# Designing a minibinder against a STAS/SEC14 domain-containing protein

The target is a STAS/SEC14 domain-containing protein from Cytophagales.

Target sequence: MIQFQNEFVTAELTNDSTAILLTWKGFIPSASYRDALDKSLEIAKKHKIKNWVSDIRLMKVLGIKDQEWAGTEWVTKAVSSGCYRKQGVIMSEDVFGQASAKNILISVQNQQIEIQNFTKLEEAKKWLS

Starting binder: MKKKKGIAAEVPSSIEKSLEEYKKNGFKIEYEKNVYDDDGNDVIRVIVDYDDDDDDDLDDMLKSLIFILELYYDLGNKVLQ

The two are predicted to dock like this:
């Protein structure tokens, strides 16, 4: 079920409401990126969700300040809330989108979060079940 | 008067599609195909220009692009000023 959507991101609950799925696309403005992550954390808290999937196949490069913010400030909030424990990623087809995501994920490795990359959404869903 | 900076890099030809997409979206990218590195591999010579003014989202994304090029690819480059 879709929780919110704009031209850059769709946030939805999986069919069993055990995970939140973020589908990102294009060149995402800083305000839209940060707003989407903060809204998604509030949704995860409401539904007591700890399992996240980010589908970034169509995502392009992220701004460097947003990479730093996501990997430090946002992830600290998310882990502290108890609503961020597993992060599946369907990796970007764009080398610069890929690198952006990897830079963020390196920062979060020390936060006791299970992270795994996939090529297909079905694989990520199986991993979360 | 703004001072332009540029980063030159040799990147695998497989990333041409990404470079073209970024150029279409306003990134100041020029690149030259049919270039060969010291090992004879087919590469693309890319030049990325940016204006380091008060940034907007595009400038911050461009800084990220330059950082990624420097980190993941061999840069026999000099900053063009």

All structures and outcomes here are computed predictions, so experiments might show something different.

## Helix 1 and its neighbours

Problem 1. Binder E21 grazes target K60, and binder Y73 grazes target V95. Is E21→R with Y73→S a predicted gain in affinity?

Solution. No, predicted affinity is about unchanged, and the starting design remains the baseline. R21 forms a salt bridge with target D94, perhaps offset by repulsion from target K60.

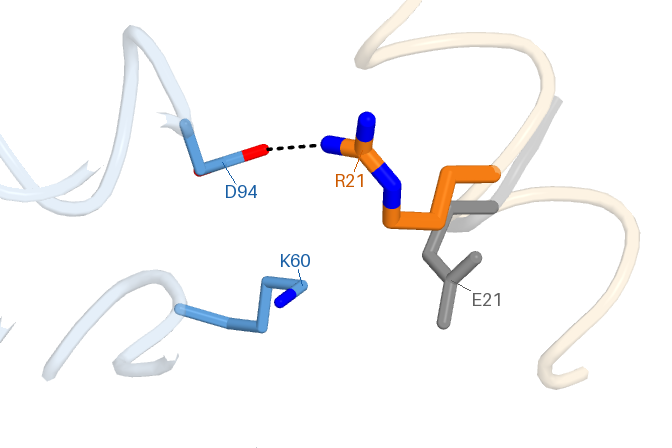
E21→R beside target K60 and D94, with the old side chain gray, the new one orange and target residues blue. Here and below, any dashes link polar atoms that lie close in one sampled model; some don't hold up in repeat predictions, and the text doesn't count them.

Problem 2. Binder Y22 rests against target F27, V61, D94 and F96, hydrogen bonding to D94 and the V61 backbone. Binder D57 touches target P29 and bonds to the target's S30 backbone. Would Y22→I with D57→Y help or hurt?

Solution. It hurts predicted binding greatly. I22 keeps only target F27 and F96, Y57 makes no lasting contact, and binder D55 loses its salt bridge to target K65. Either change could be responsible.

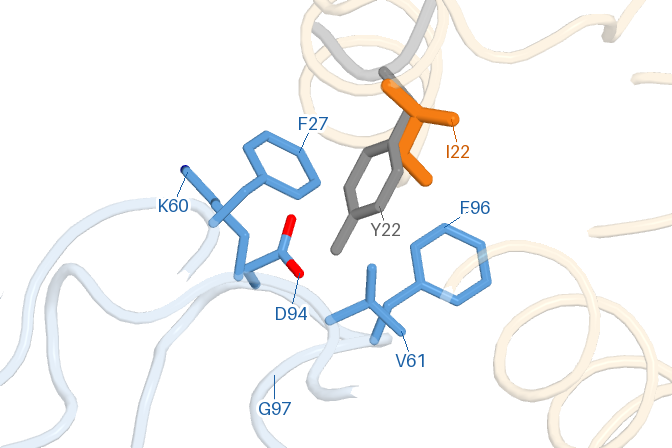
Y22→I among target F27, V61, D94 and F96.

Problem 3. Binder F27 lies against target F27, as Y22 does. Is Y22→W with F27→L harmful or helpful to the complex?

Solution. Very harmful, by prediction. L27 still touches target F27, but W22 lacks both tyrosine hydrogen bonds, and binder L19 and L69 leave target F96. The pair may disturb the surrounding packing.

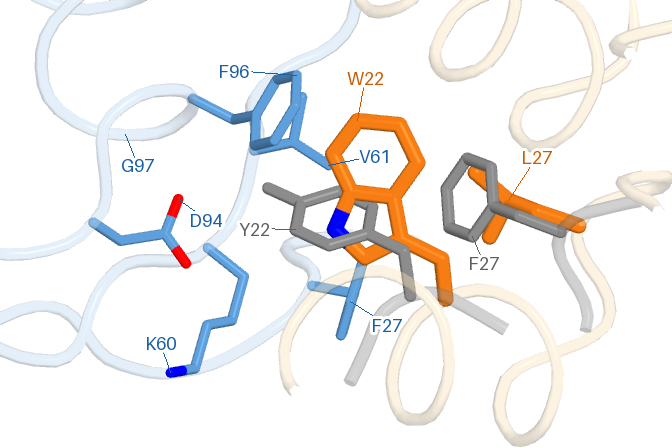
Y22→W and F27→L near target F27, V61 and F96.

Problem 4. Binder M61 touches target F27, I28 and V61, overlapping the patch under Y22. Evaluate Y22→R with M61→Q: better binder, worse or equivalent?

Solution. A far worse predicted binder. No reliable bound arrangement emerges, so it is only an inference that two polar replacements suit this greasy patch poorly.

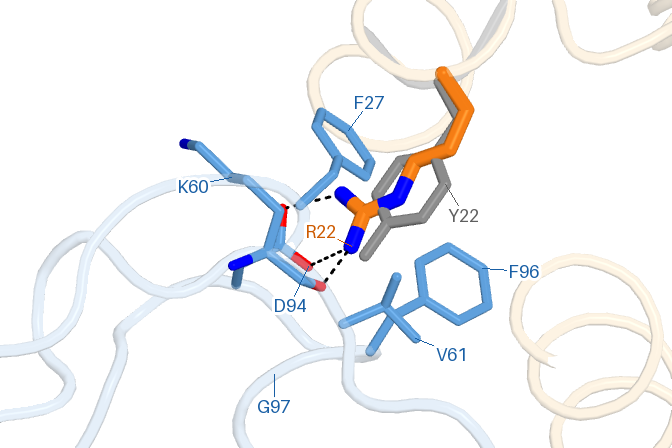
Y22→R with target F27, V61, D94 and F96.

Problem 5. Binder N25 and Y22 both touch target F27. Where does Y22→I with N25→L stand relative to the baseline?

Solution. Far behind in predicted binding. The binder cannot be placed with confidence, though losing tyrosine's ring and hydroxyl is a plausible cause.

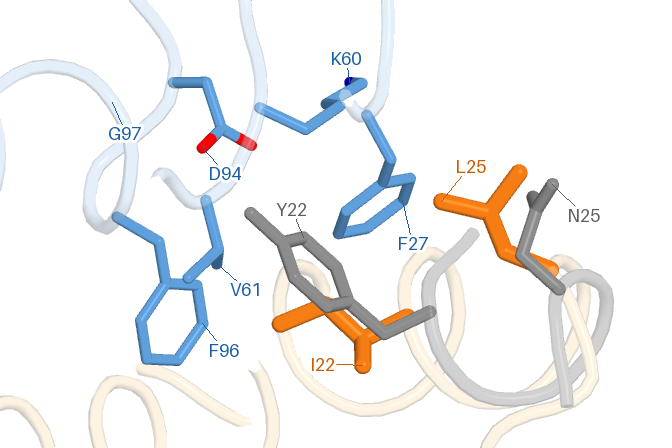
Y22→I and N25→L with target F27, V61 and D94.

Problem 6. Binder L19 leans on target F96, as does Y22. Is L19→I with Y22→V expected to raise affinity?

Solution. No, predicted affinity falls. I19 retains target F96, while V22 loses target V61 and D94, probably because valine is short and has no hydroxyl. Binder D55 and D57 also lose their contacts.

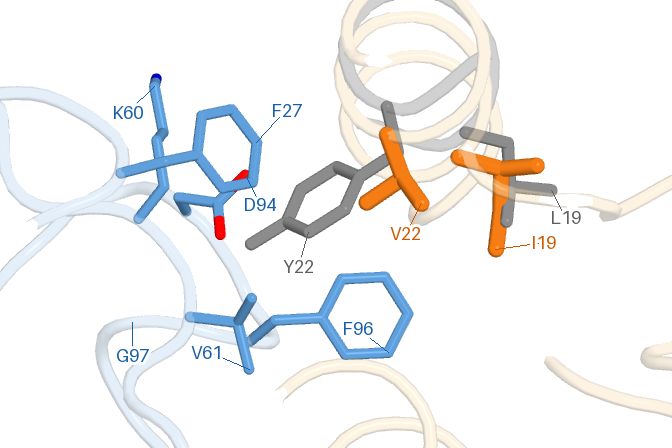
Y22→V and L19→I near target F27, D94 and F96.

## Both helices around target F96

Problem 7. Binder I68 touches target F96 and A99, while Y22 bonds to target V61 and D94. Would Y22→W with I68→E help or hurt?

Solution. Neither, really, in the prediction, so the baseline stays. W22 again lacks the hydrogen bonds, but E68 keeps its packing and bonds to target N103. That may compensate, or tryptophan may be tolerable while binder F27 remains.

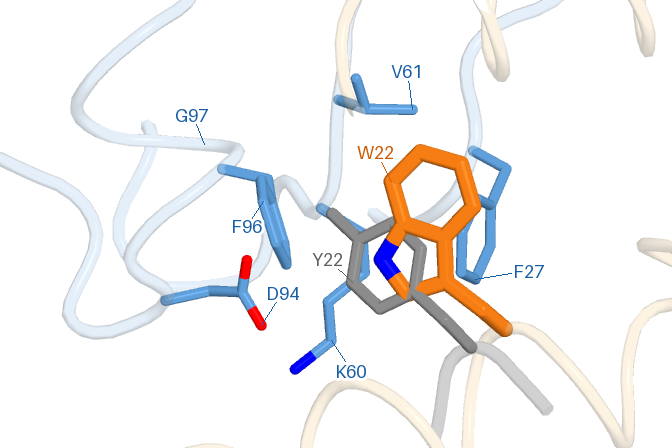
Y22→W among target F27, V61, D94 and F96.

Problem 8. Binder S18 bonds to target D94, and both S18 and binder L65 touch target F96. Is S18→E with L65→I harmful or helpful?

Solution. Helpful to predicted binding, and both changes enter the baseline. E18 lies along target D94, V95 and F96 and bonds to the V95 backbone, while I65 adds target V61. Together these gains may outweigh the like charges of E18 and target D94.

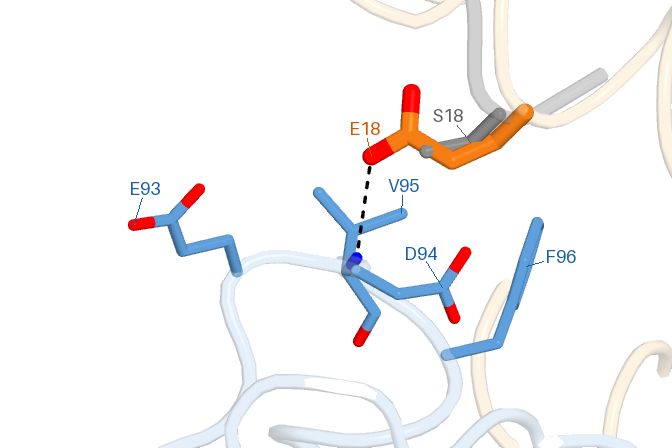
S18→E beside target D94, V95 and F96.

Problem 9. Binder E18 sits near acidic target D94, and binder F67 beside target I64. Evaluate E18→Q with F67→Y: better, worse or equivalent?

Solution. Equivalent, as modelled, and neither is kept. Y67 touches target I64. Q18 bonds to the target's E93 and V95 backbone but packs less widely, possibly cancelling the relief from repulsion.

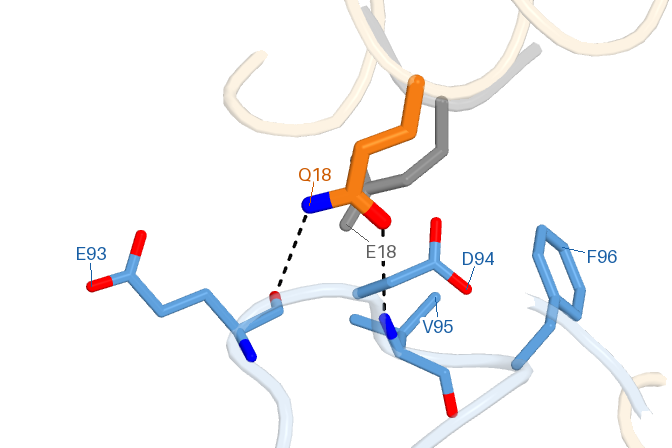
E18→Q beside target E93, D94 and V95.

Problem 10. Binder G6, in a strand, has no stable target contact, while I68 touches target F96 and A99. Where does G6→E with I68→T stand against the baseline?

Solution. Ahead in predicted binding, and both are carried forward. E6 also lacks a stable contact and the smaller T68 keeps the same partners, so contacts do not explain the gain.

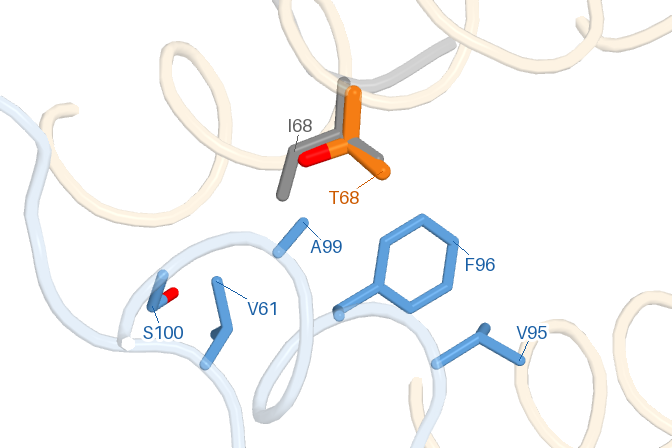
I68→T near target F96 and A99.

Problem 11. Binder I65 touches target V61 and F96, and T68 touches target F96 and A99. Is reverting both, I65→L with T68→I, a predicted gain in affinity?

Solution. No, it reduces predicted affinity. I68 keeps the same partners, while L65 loses target V61. That loss may matter, although neither reversal is tested alone.

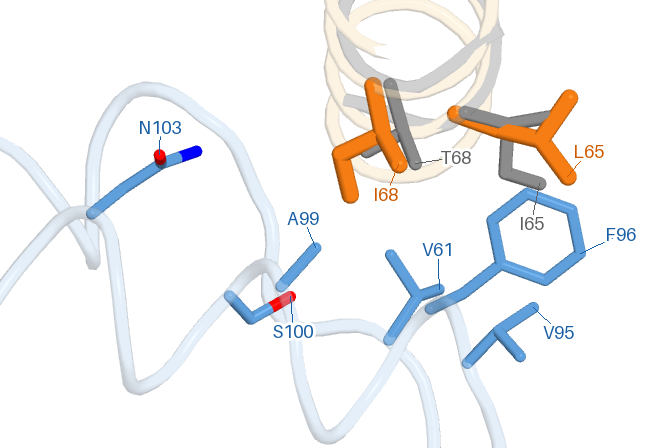
T68→I and I65→L near target V61, F96 and A99.

Problem 12. Binder Y22 bonds to target V61 and D94, while F67 only brushes target I64 and N103. Would Y22→R with F67→N help or hurt?

Solution. It hurts predicted binding. N67 stays marginal. R22 gains a salt bridge with target D94 and a bond to the target's K60 backbone, but both R22 and I65 lose target V61. Charge pairing seems a poor substitute for tyrosine's fit.

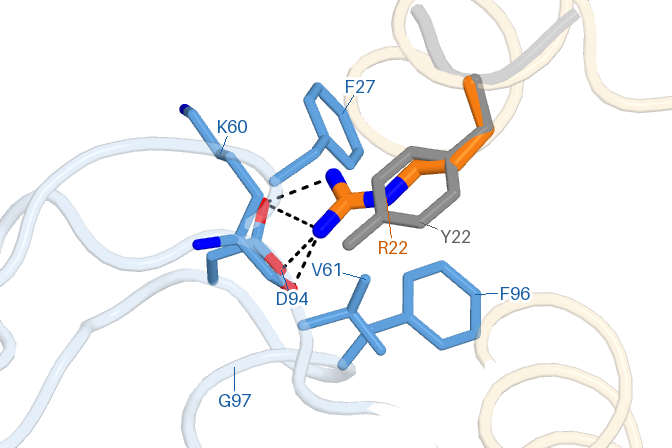
Y22→R among target K60, V61, D94 and F96.

## The hydrophobic patch and its polar rim

Problem 13. Binder D55 forms a salt bridge with target K65, and binder L69 touches target F96. Is D55→Q with L69→Y harmful or helpful?

Solution. Very harmful to the modelled complex. Q55 hydrogen bonds to target K65, and Y69 still meets target F96. The missing charge or the added bulk could be costly, but the contacts hardly explain so large a drop.

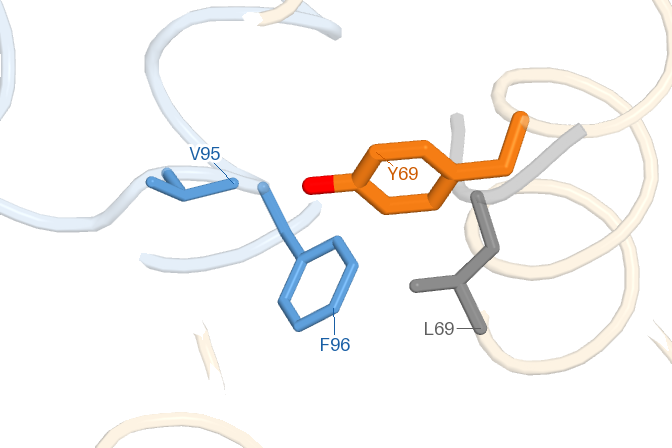
L69→Y beside target V95 and F96.

Problem 14. Binder E18 covers target D94, V95 and F96, and binder F27 meets target F27. Evaluate E18→N with F27→Y: better, worse or equivalent?

Solution. A worse predicted binder. Y27 keeps its partner. N18 bonds to target D94 and the V95 backbone but no longer nestles against V95. Its shorter reach, or the new hydroxyl on Y27, may be responsible.

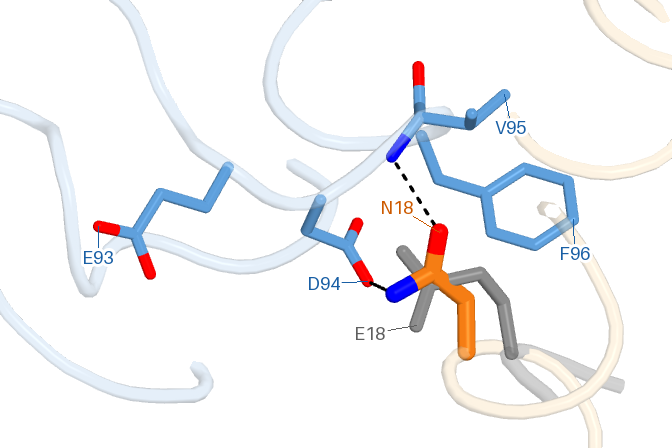
E18→N beside target D94, V95 and F96.

Problem 15. Binder M61 touches target F27 and V61. Binder S64 sits against target I64, bonding to target Q67 and the L62 backbone. Where does M61→H with S64→Y stand against the baseline?

Solution. Far behind, by prediction, with no dependable placement of the binder. Tyrosine may crowd the serine's space, and histidine may replace flexible, nonpolar methionine poorly.

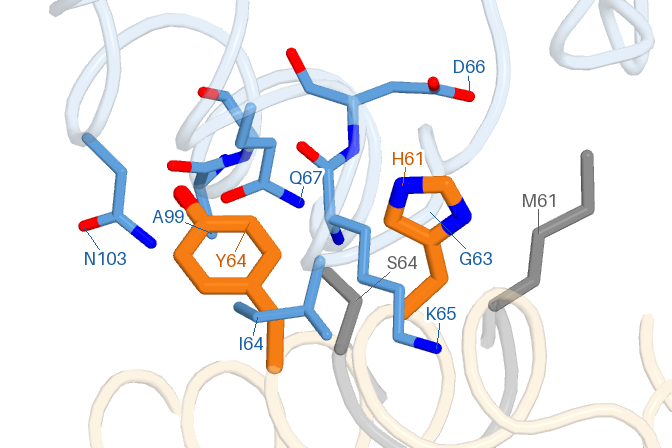
S64→Y and M61→H, laid onto the earlier design's pose, near target G63, I64 and Q67.

Problem 16. Binder L19 and T68 both touch target F96, and T68 also meets target A99. Is L19→Q with T68→L expected to raise affinity?

Solution. No, computed affinity drops. Q19 has no lasting contact, and L68 lies against target A99, S100 and N103. Both positions, along with binder E18, let go of target F96, which likely contributes.

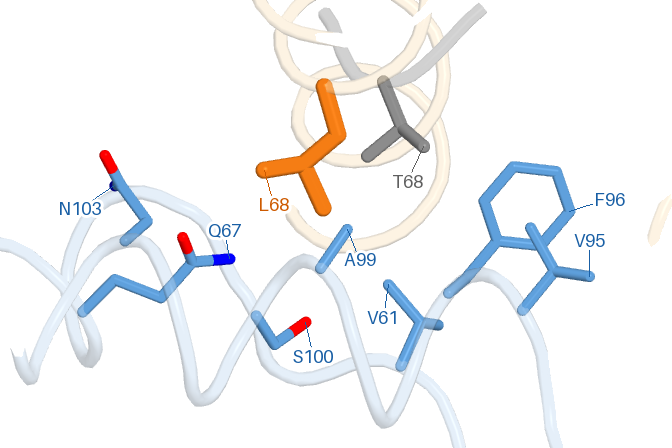
T68→L near target F96, A99, S100 and N103.

Problem 17. Binder F27 and L69 touch target F27 and F96, respectively. Would F27→H with L69→E help or hurt?

Solution. It hurts predicted binding severely, leaving no trustworthy structure to inspect. Polar or charged groups probably pay too much to shed water against these phenyl rings.

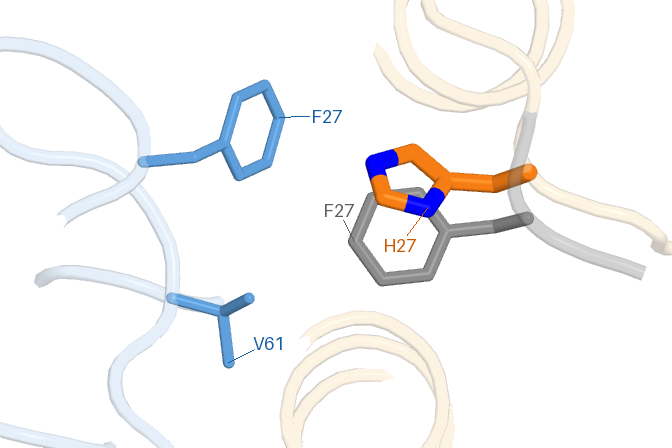
F27→H, laid onto the earlier design's pose, near target F27 and V61.

Problem 18. Binder E18 bonds to the target's V95 backbone, and Y22 to target V61 and D94. Is E18→Y with Y22→I harmful or helpful?

Solution. Harmful, as modelled. Y18 touches target E93, D94 and F96 and bonds to the E93 backbone, while I22 keeps only target F27 and F96. The new tyrosine apparently cannot replace the old one.

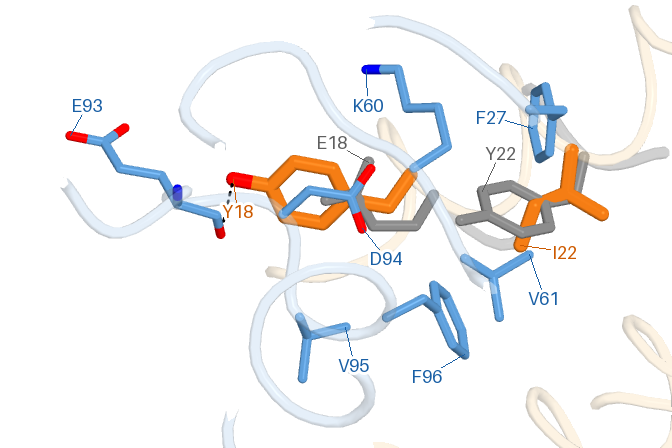
E18→Y and Y22→I near target F27, E93, D94 and F96.

## The whole interface

The best design comes from trial 10, carries G6→E, S18→E, L65→I and I68→T, and is predicted to bind better than the start.

Final binder: MKKKKEIAAEVPSSIEKELEEYKKNGFKIEYEKNVYDDDGNDVIRVIVDYDDDDDDDLDDMLKSIIFTLELYYDLGNKVLQ

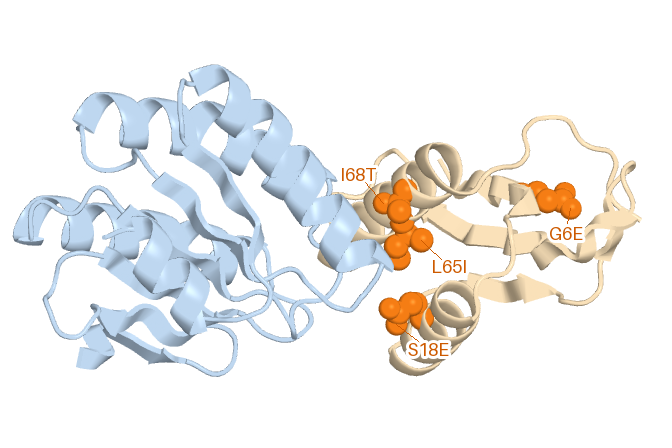
The final complex, with the target pale blue, the binder pale orange and side chains that differ from the start as orange spheres.

The predictions favor nonpolar cover for target F27, V61 and F96, supplied by binder L19, F27, M61, I65 and L69. Among them sits Y22, combining an aromatic ring with hydrogen bonds to target D94 and the V61 backbone. No variant replacing it comes out ahead, and only tryptophan paired with E68 draws level.

Around this core, they favor glutamate or glutamine at binder position 18 to reach the target backbone, and threonine at 68 alongside E6. The favored design also retains a small hydrogen-bonding S64, an acidic D55 facing target K65, and D60, never varied, bonding to the target's I64 and K65 backbone.

Because changes come in pairs, individual preferences remain inferences. With that caution, the predictions argue against aliphatic residues or arginine at binder position 22, polar replacements at 19, 27, 61 or 69, and a bulky ring at 64.